# Minibinder variants against a (2Fe-2S) ferredoxin domain-containing protein

Target sequence: METTIHSLPPGVATKRRVLAQVVVCSGCCCGRTDKGRPAIPLDWLKRTWKEKRLLKHVQLTISGCLGPCDIVNVVSIVTKHGDRWFGGITTEEPFTWLVEWAEATAALGEPDDLPAGLLPYEFQRFAE

Starting minibinder: GKSFEELFEEHREEFRELKKKFPKDAKIIDSIKSGFIKLYIYYKEAPKKEALEALKKVEKEFKKKIKKIKDKELRRRLRRMFREVKRMVQ

Folding the sequences together gives this model.
Amino acid sequence: METTIHSLPPGVATKRRVLAQVVVCSGCCCGRTDKGRPAIPLDWLKRTWKEKRLLKHVQLTISGCLGPCDIVNVVSIVTKHGDRWFGGITTEEPFTWLVEWAEATAALGEPDDLPAGLLPYEFQRFAE
Amino acid sequence: GKSFEELFEEHREEFRELKKKFPKDAKIIDSIKSGFIKLYIYYKEAPKKEALEALKKVEKEFKKKIKKIKDKELRRRLRRMFREVKRMVQ
Repeated sequence: METTIHSLPPGVATKRRVLAQVVVCSGCCCGRTDKGRPAIPLDWLKRTWKEKRLLKHVQLTISGCLGPCDIVNVVSIVTKHGDRWFGGITTEEPFTWLVEWAEATAALGEPDDLPAGLLPYEFQRFAE
Repeated sequence: GKSFEELFEEHREEFRELKKKFPKDAKIIDSIKSGFIKLYIYYKEAPKKEALEALKKVEKEFKKKIKKIKDKELRRRLRRMFREVKRMVQ
């Protein structure tokens, strides 16, 4: 009996293509105000993303723990240019920058320049 | 006249140049850019009456933000850009 291997054809694209994906770490350490950690405005973020109809252009993903618990809170931004990682987010303002960035990206039709205020939060996620 | 897409791209490039030339002002430049993005969206997607109401609100915020900028050249260039968007919306 031969085993049939199922795989996607080379080069197949999803019908749900987006310009970018914003991944917000939530759980373990991120957003745990019950443990004295900085809040994440998740309800506001999800509502705003929906109200501005951003999901068609920029995916918002509320994940579980992404791993860097020593530098909470953490966000990753993934585009066709790769992934960028930001940590140590302790206030709400960076999340407003993410909404604004997503709006600009949607209006442009390609990933916009990252907010200048977010750049100091960037960290190395992966070993060399 | 310039199309929405042409003006938007020209302003996006200008914001990039301004942040490079005036790096200490980069956050407030991005904050002003956010207001411009809202106007582009309203112009493209909303009834003209709503776009004009958005213009009034964004202009008020722009005037507050521009006062926080000390560099005269930066203020002048941002004001020129705002006049261009205002003309497009009106």

Nothing here was measured at the bench: all structures and binding outcomes are computed predictions.

## The two binder helices

What does E5K do to binding, given that binder Glu5, in helix 1, has no steady target contact? Essentially nothing is predicted to change. Lys5 makes no lasting contact either, which may be why reversing the charge matters little. The starting design remains the template, the best design so far and the basis for the next round.

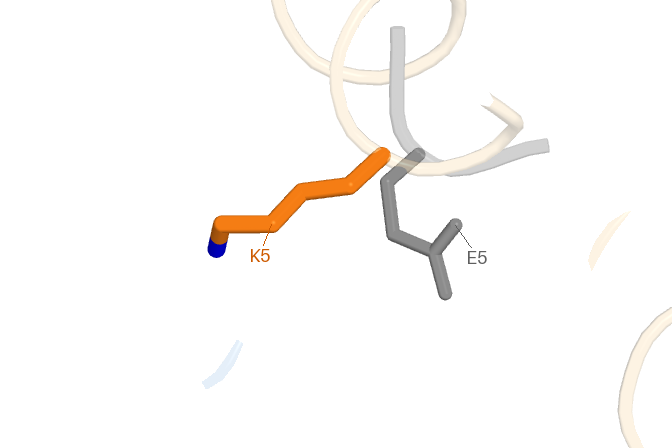
E5K, with no target residue near enough to draw; close-ups show old side chains in gray, new ones in orange and target residues in blue. Throughout, dashed lines are the polar contacts of just the one model drawn; the text goes by what most predictions agree on, which may be fewer bonds.

Binder Lys33 forms a salt bridge with target Asp112, while Ser34 hydrogen-bonds to and rests against target Glu100. Is the K33Q, S34A variant stronger or weaker than the template? Far weaker, by prediction, with no reliable binding position. Neutral glutamine cannot keep the salt bridge and alanine lacks serine's hydroxyl, so either loss could contribute.

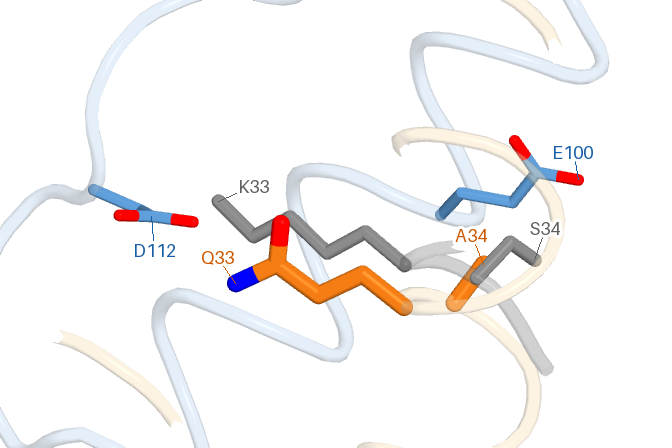
S34A and K33Q, with target Glu100 and Asp112.

Binder Arg12 lies against target Leu108 and pairs with Glu110 and Asp112; binder Ile41 grazes target Glu103. Are R12H and I41A worth making? Not for binding, as no change is expected. His12 keeps only the Leu108 contact and Ala41 has no steady partner, suggesting that arginine's salt bridges add little here.

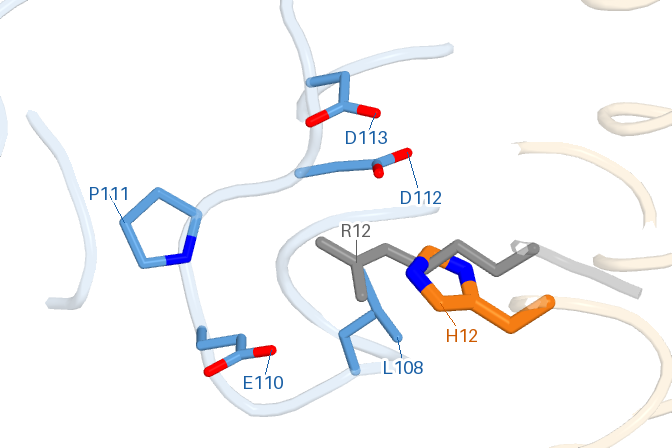
R12H, with target Leu108, Glu110, Pro111, Asp112 and Asp113.

Binder Phe8 sits against target Ala107 and Leu108, and Ala26 brushes target Ala116. What is the effect of F8L with A26K? Strongly negative, the prediction says. The binder cannot be placed with confidence, so contacts do not reveal which mutation is responsible.

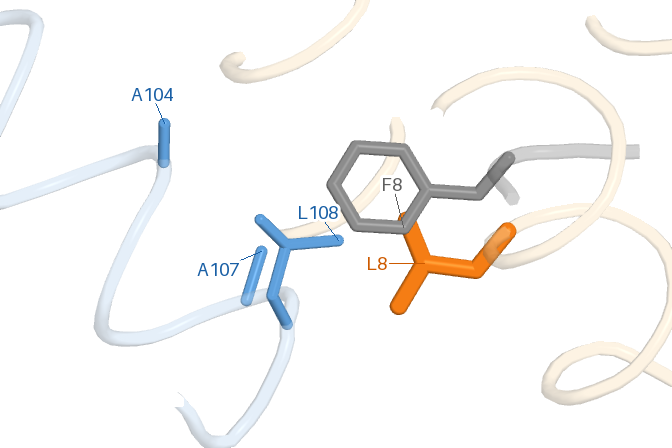
F8L, with target Ala104, Ala107 and Leu108.

## Around the target's acidic loop

Does R16L, which replaces the binder arginine paired with target Asp113, strengthen or weaken binding? It greatly weakens predicted binding, and no dependable complex emerges. Leucine is shorter and uncharged, so losing the salt bridge is a likely cause.

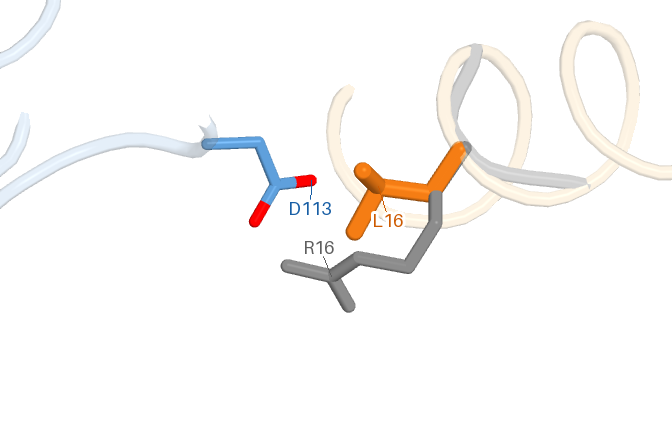
R16L laid onto the template's pose, with target Asp113.

Binder Arg16 pairs with target Asp113, and Ile37 rests on target Ala104. Is R16K with I37Y worthwhile? Probably not; binding is predicted to fall steeply, leaving the binder's position uncertain. Lysine may not reproduce arginine's reach, or tyrosine may crowd the target helix.

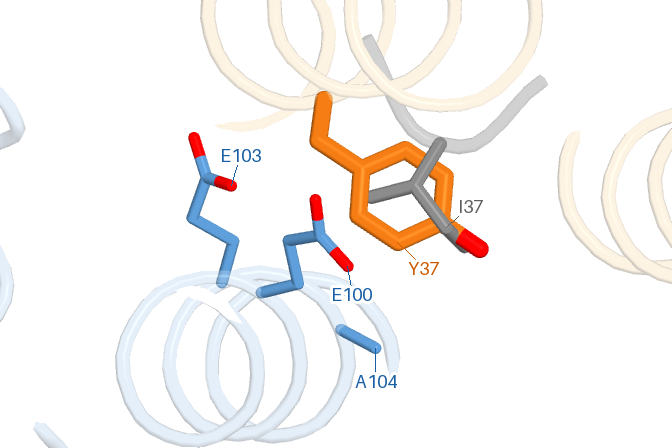
I37Y, with target Glu100, Glu103 and Ala104.

What does R12F do, given that binder Arg12 touches target Leu108 and bridges to Glu110 and Asp112? It improves predicted binding, and the variant becomes the template. Phe12 covers target Ala104 and Leu108, while binder Arg16 gains a salt bridge to target Asp112 and binder Lys27 meets target Ala116. In this setting, nonpolar packing and the added contacts seem to outweigh the lost charge pairs.

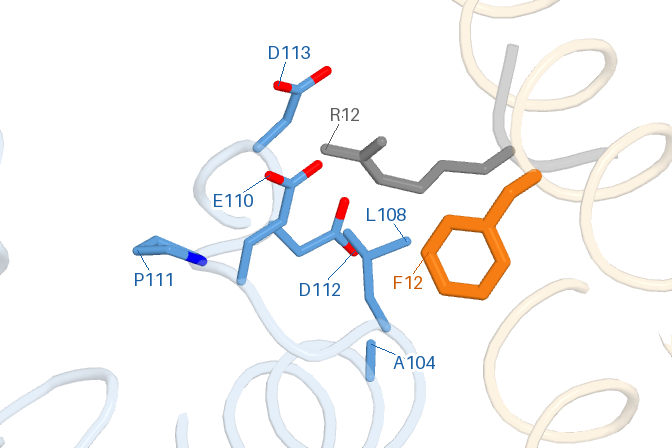
R12F, with target Ala104, Leu108, Glu110, Pro111, Asp112 and Asp113.

## The target helix and its flanks

Binder Ala26 just reaches target Ala116, and Ser34 now simply rests against target Glu100. Is the A26R, S34A variant stronger or weaker? Much weaker, as computed, with no trustworthy docking arrangement. A bulky arginine may fit poorly at position 26, but the two mutations cannot be separated here.

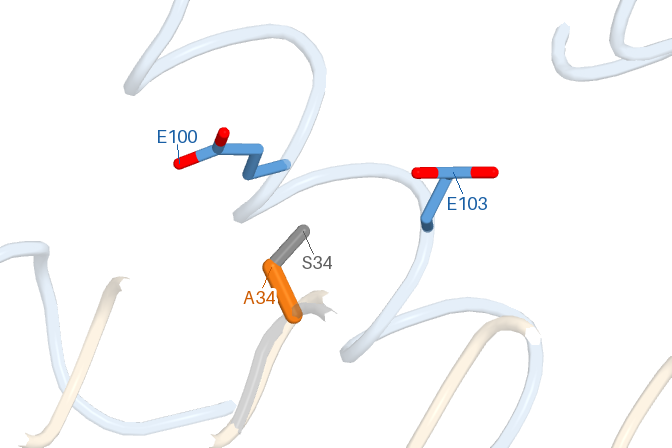
S34A laid onto the template's pose, with target Glu100 and Glu103.

Is F12K worth making, when binder Phe12 lies across target Ala104 and Leu108? Probably not on this template; binding is expected to fall. Lys12 keeps Leu108 and pairs with target Glu110, but loses Ala104. Binder Arg16 also gives up target Asp112, and binder Lys27 leaves target Ala116, losses that the new salt bridge apparently does not offset.

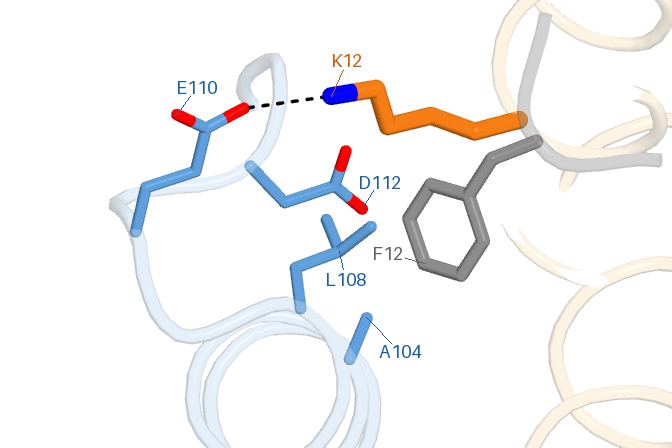
F12K, with target Ala104, Leu108, Glu110 and Asp112.

Binder Glu9 has no steady partner, and Ser34 leans on target Glu100. What is the effect of E9L with S34A? Positive, by prediction, and both mutations enter the template. Leu9 grazes target Leu108, Ala34 stays against Glu100, and binder Phe12 now reaches target Asp112. Removing a negative charge near an acidic loop may help, though neither mutation is tested alone.

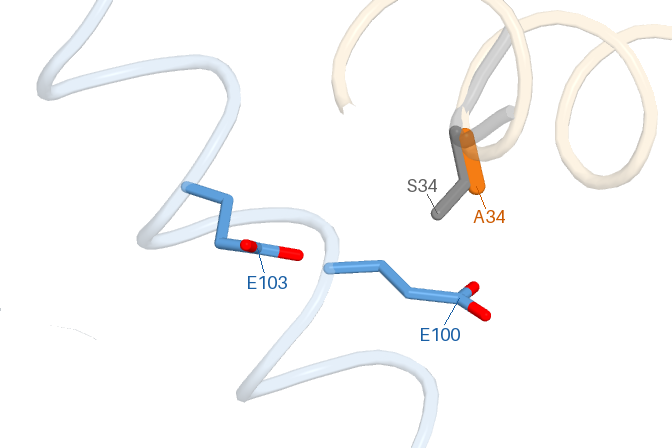
S34A, with target Glu100 and Glu103.

Binder Lys27 lies along target Trp97 and Gly117, and Ala34 meets target Glu100. Do K27N and A34L make a stronger or weaker binder? A far weaker one is predicted, without a settled binding position. Asparagine may be too short to replace lysine's packing, or leucine too large beside Glu100.

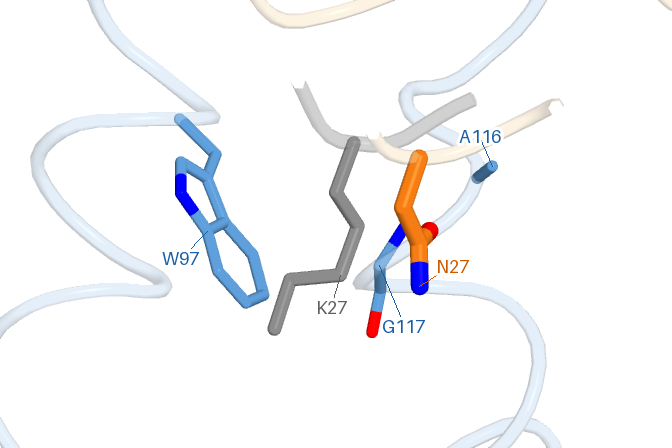
K27N, with target Trp97, Ala116 and Gly117.

Phe22, in a binder loop, has no lasting target contact, while Ala26 skims target Ala116. Are F22Y and A26R worth adopting? Probably not; modelled binding declines. Tyr22 remains without a partner and Arg26 settles against Ala116. That added contact does not explain the decline.

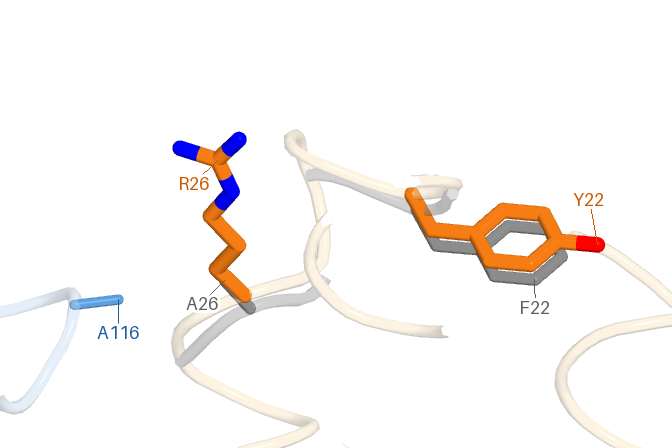
A26R and F22Y, with target Ala116.

Binder Glu5 lacks a steady contact, and Phe8 covers target Ala107 and Leu108. How does E5K with F8L affect binding? Favorably, in the prediction, so both are carried forward. Lys5 has no steady partner either, and Leu8 keeps the ring's contacts. Binder Ile41 gains packing against target Glu103, while binder Arg16 loses packing against target Asp113. Lysine may suit the acidic surface from a distance, or the smaller leucine may let the helices sit differently.

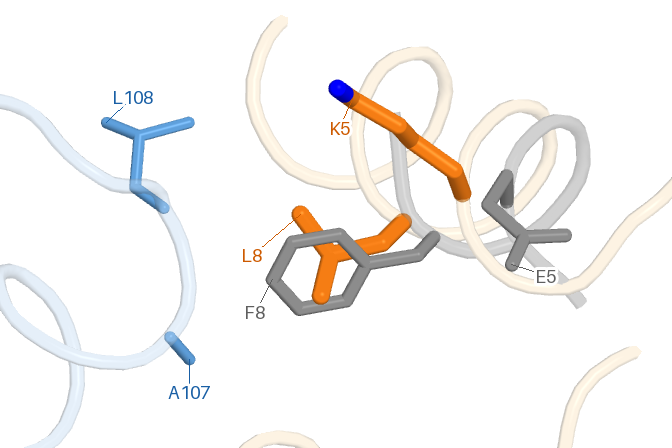
F8L and E5K, with target Ala107 and Leu108.

Binder Leu8 touches target Ala107 and Leu108, and Phe12 spans target Ala104, Leu108 and Asp112. Is the L8F, F12R variant stronger or weaker than the template? It is computed to be much weaker. Phe8 keeps the same partners; Arg12 holds Leu108 and pairs with target Glu110, but loses Ala104 and Asp112. Binder Ile41 also leaves target Glu103, suggesting that the mutations together unsettle the fit.

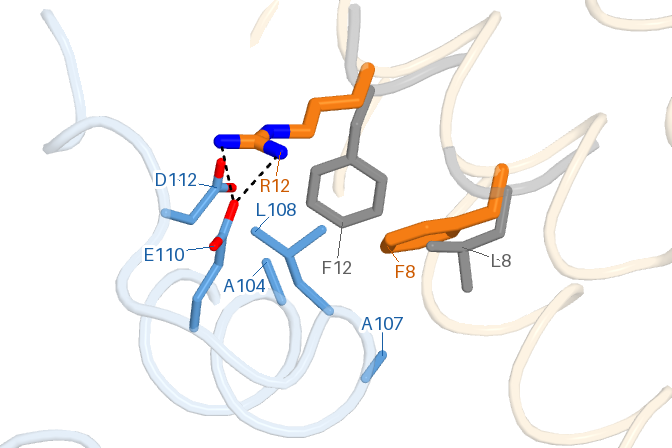
F12R and L8F, with target Ala104, Ala107, Leu108, Glu110 and Asp112.

## From target Ala116 back along the loop

Binder Ala26 makes only glancing contact with target Ala116, so is A26F worth it? Probably not; a large loss of binding is predicted. Phe26 presses against target Ala116 and Gly117, while binder Lys27 loses target Trp97 and Gly117. The ring appears to gain its contacts at its neighbor's expense.

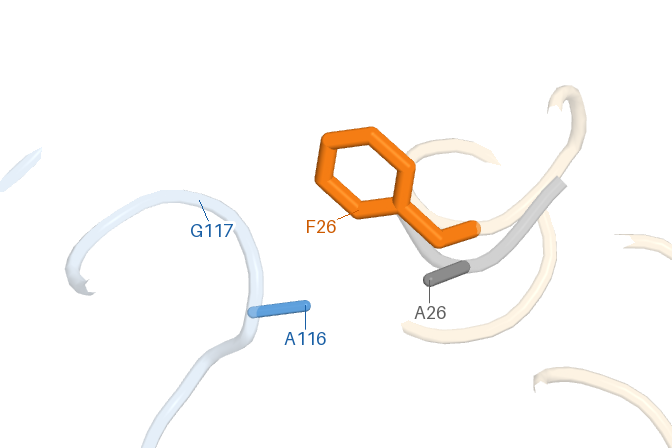
A26F, with target Ala116 and Gly117.

Binder Asp30 hydrogen-bonds to the backbone of target Ala116. What is the effect of D30A? Sharply negative, as modelled, with no reliable placement of the binder. Alanine's methyl group cannot accept a hydrogen bond, so this single mutation probably removes an anchor.

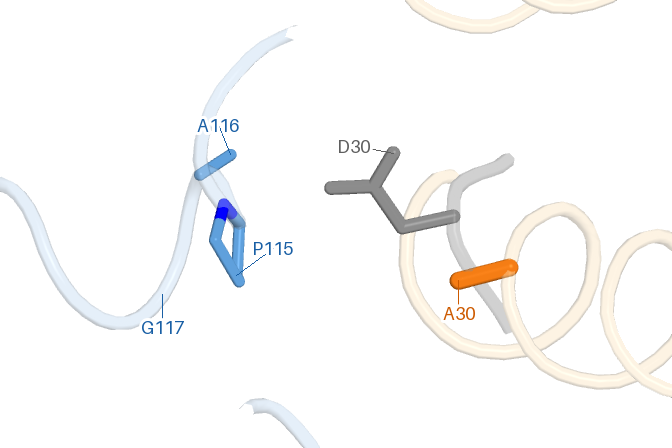
D30A, with target Pro115, Ala116 and Gly117.

Binder Lys19 lightly brushes target Asp113 and Leu114. Is the K19Y variant stronger or weaker? Far weaker, the prediction says, and the bound arrangement is uncertain. Such faint contacts hardly explain the drop, though lost positive charge or added bulk near the acidic loop might.

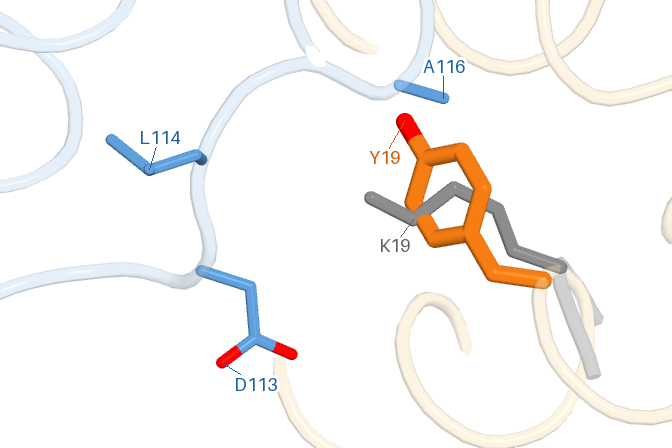
K19Y, with target Asp113, Leu114 and Ala116.

Binder Lys27 rests on target Trp97 and Gly117, and Asp30 holds the backbone of target Ala116. Would K27W with D30F pay off? Probably not; expected binding drops steeply, and no convincing complex forms. Losing the hydrogen bond could be enough, as D30A suggests, so tryptophan's own effect is unknown.

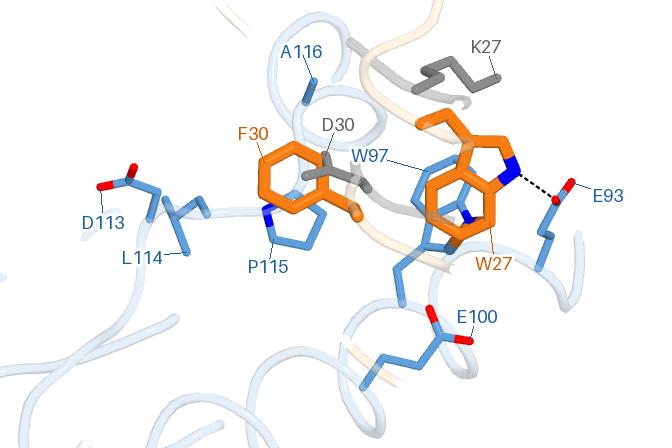
D30F and K27W, with target Glu93, Trp97, Glu100, Asp113, Leu114, Pro115 and Ala116.

What does F12K do on the present template, where binder Phe12 contacts target Ala104, Leu108 and Asp112? It raises predicted binding and is kept. Lys12 pairs with target Glu110, hydrogen-bonds to the Pro111 backbone and lies against Asp112. Binder Lys5 and Leu9 settle onto target Leu108, with Leu9 also meeting Glu110. Binder Leu8 releases target Ala107 and Leu108, and binder Ile37 leaves target Glu103. The same mutation lowered predicted binding before E9L, S34A, E5K and F8L were present, so some of these probably let helix 1 sit in a way that suits lysine.

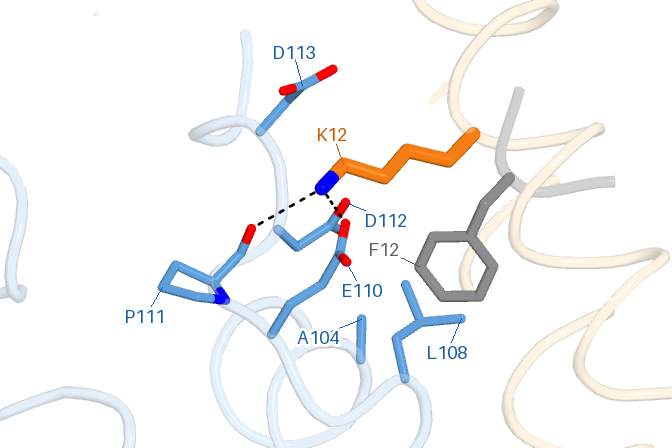
F12K, with target Ala104, Leu108, Glu110, Pro111, Asp112 and Asp113.

## The whole interface

The best design overall carries E5K, F8L, E9L, R12K and S34A, and is predicted to bind far better than the start, with a confidently modelled interface.

Final sequence: GKSFKELLLEHKEEFRELKKKFPKDAKIIDSIKAGFIKLYIYYKEAPKKEALEALKKVEKEFKKKIKKIKDKELRRRLRRMFREVKRMVQ

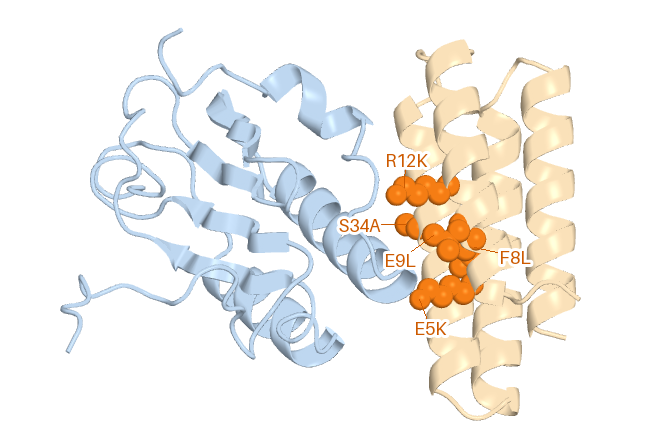
The final complex, with the target pale blue, the binder pale orange and side chains that differ from the start as orange spheres.

The predictions favor positive side chains facing the target's acidic loop: binder Lys12, Arg16 and Lys33 pair with target Glu110, Asp113 and Asp112, respectively. They also favor a hydrogen-bond acceptor, binder Asp30, at the backbone of target Ala116, with the long chain of binder Lys27 against target Trp97 and Gly117.

Along the target helix, the favored design relies on largely nonpolar packing. Binder Lys5, Leu9 and Ile37 gather around target Leu108, and Ile37 also covers target Ala104. Binder Ala34, Tyr40 and Ile41 meet target Glu100, Ala107 and Glu103, respectively.

On the binder, the predictions discourage enlarging Ala26, removing the Asp30 carboxylate, or trading Arg16 or Lys19 for uncharged, hydrophobic side chains. At position 12 they favor phenylalanine or lysine depending on the rest of the sequence, so that residue is best chosen together with its neighbors.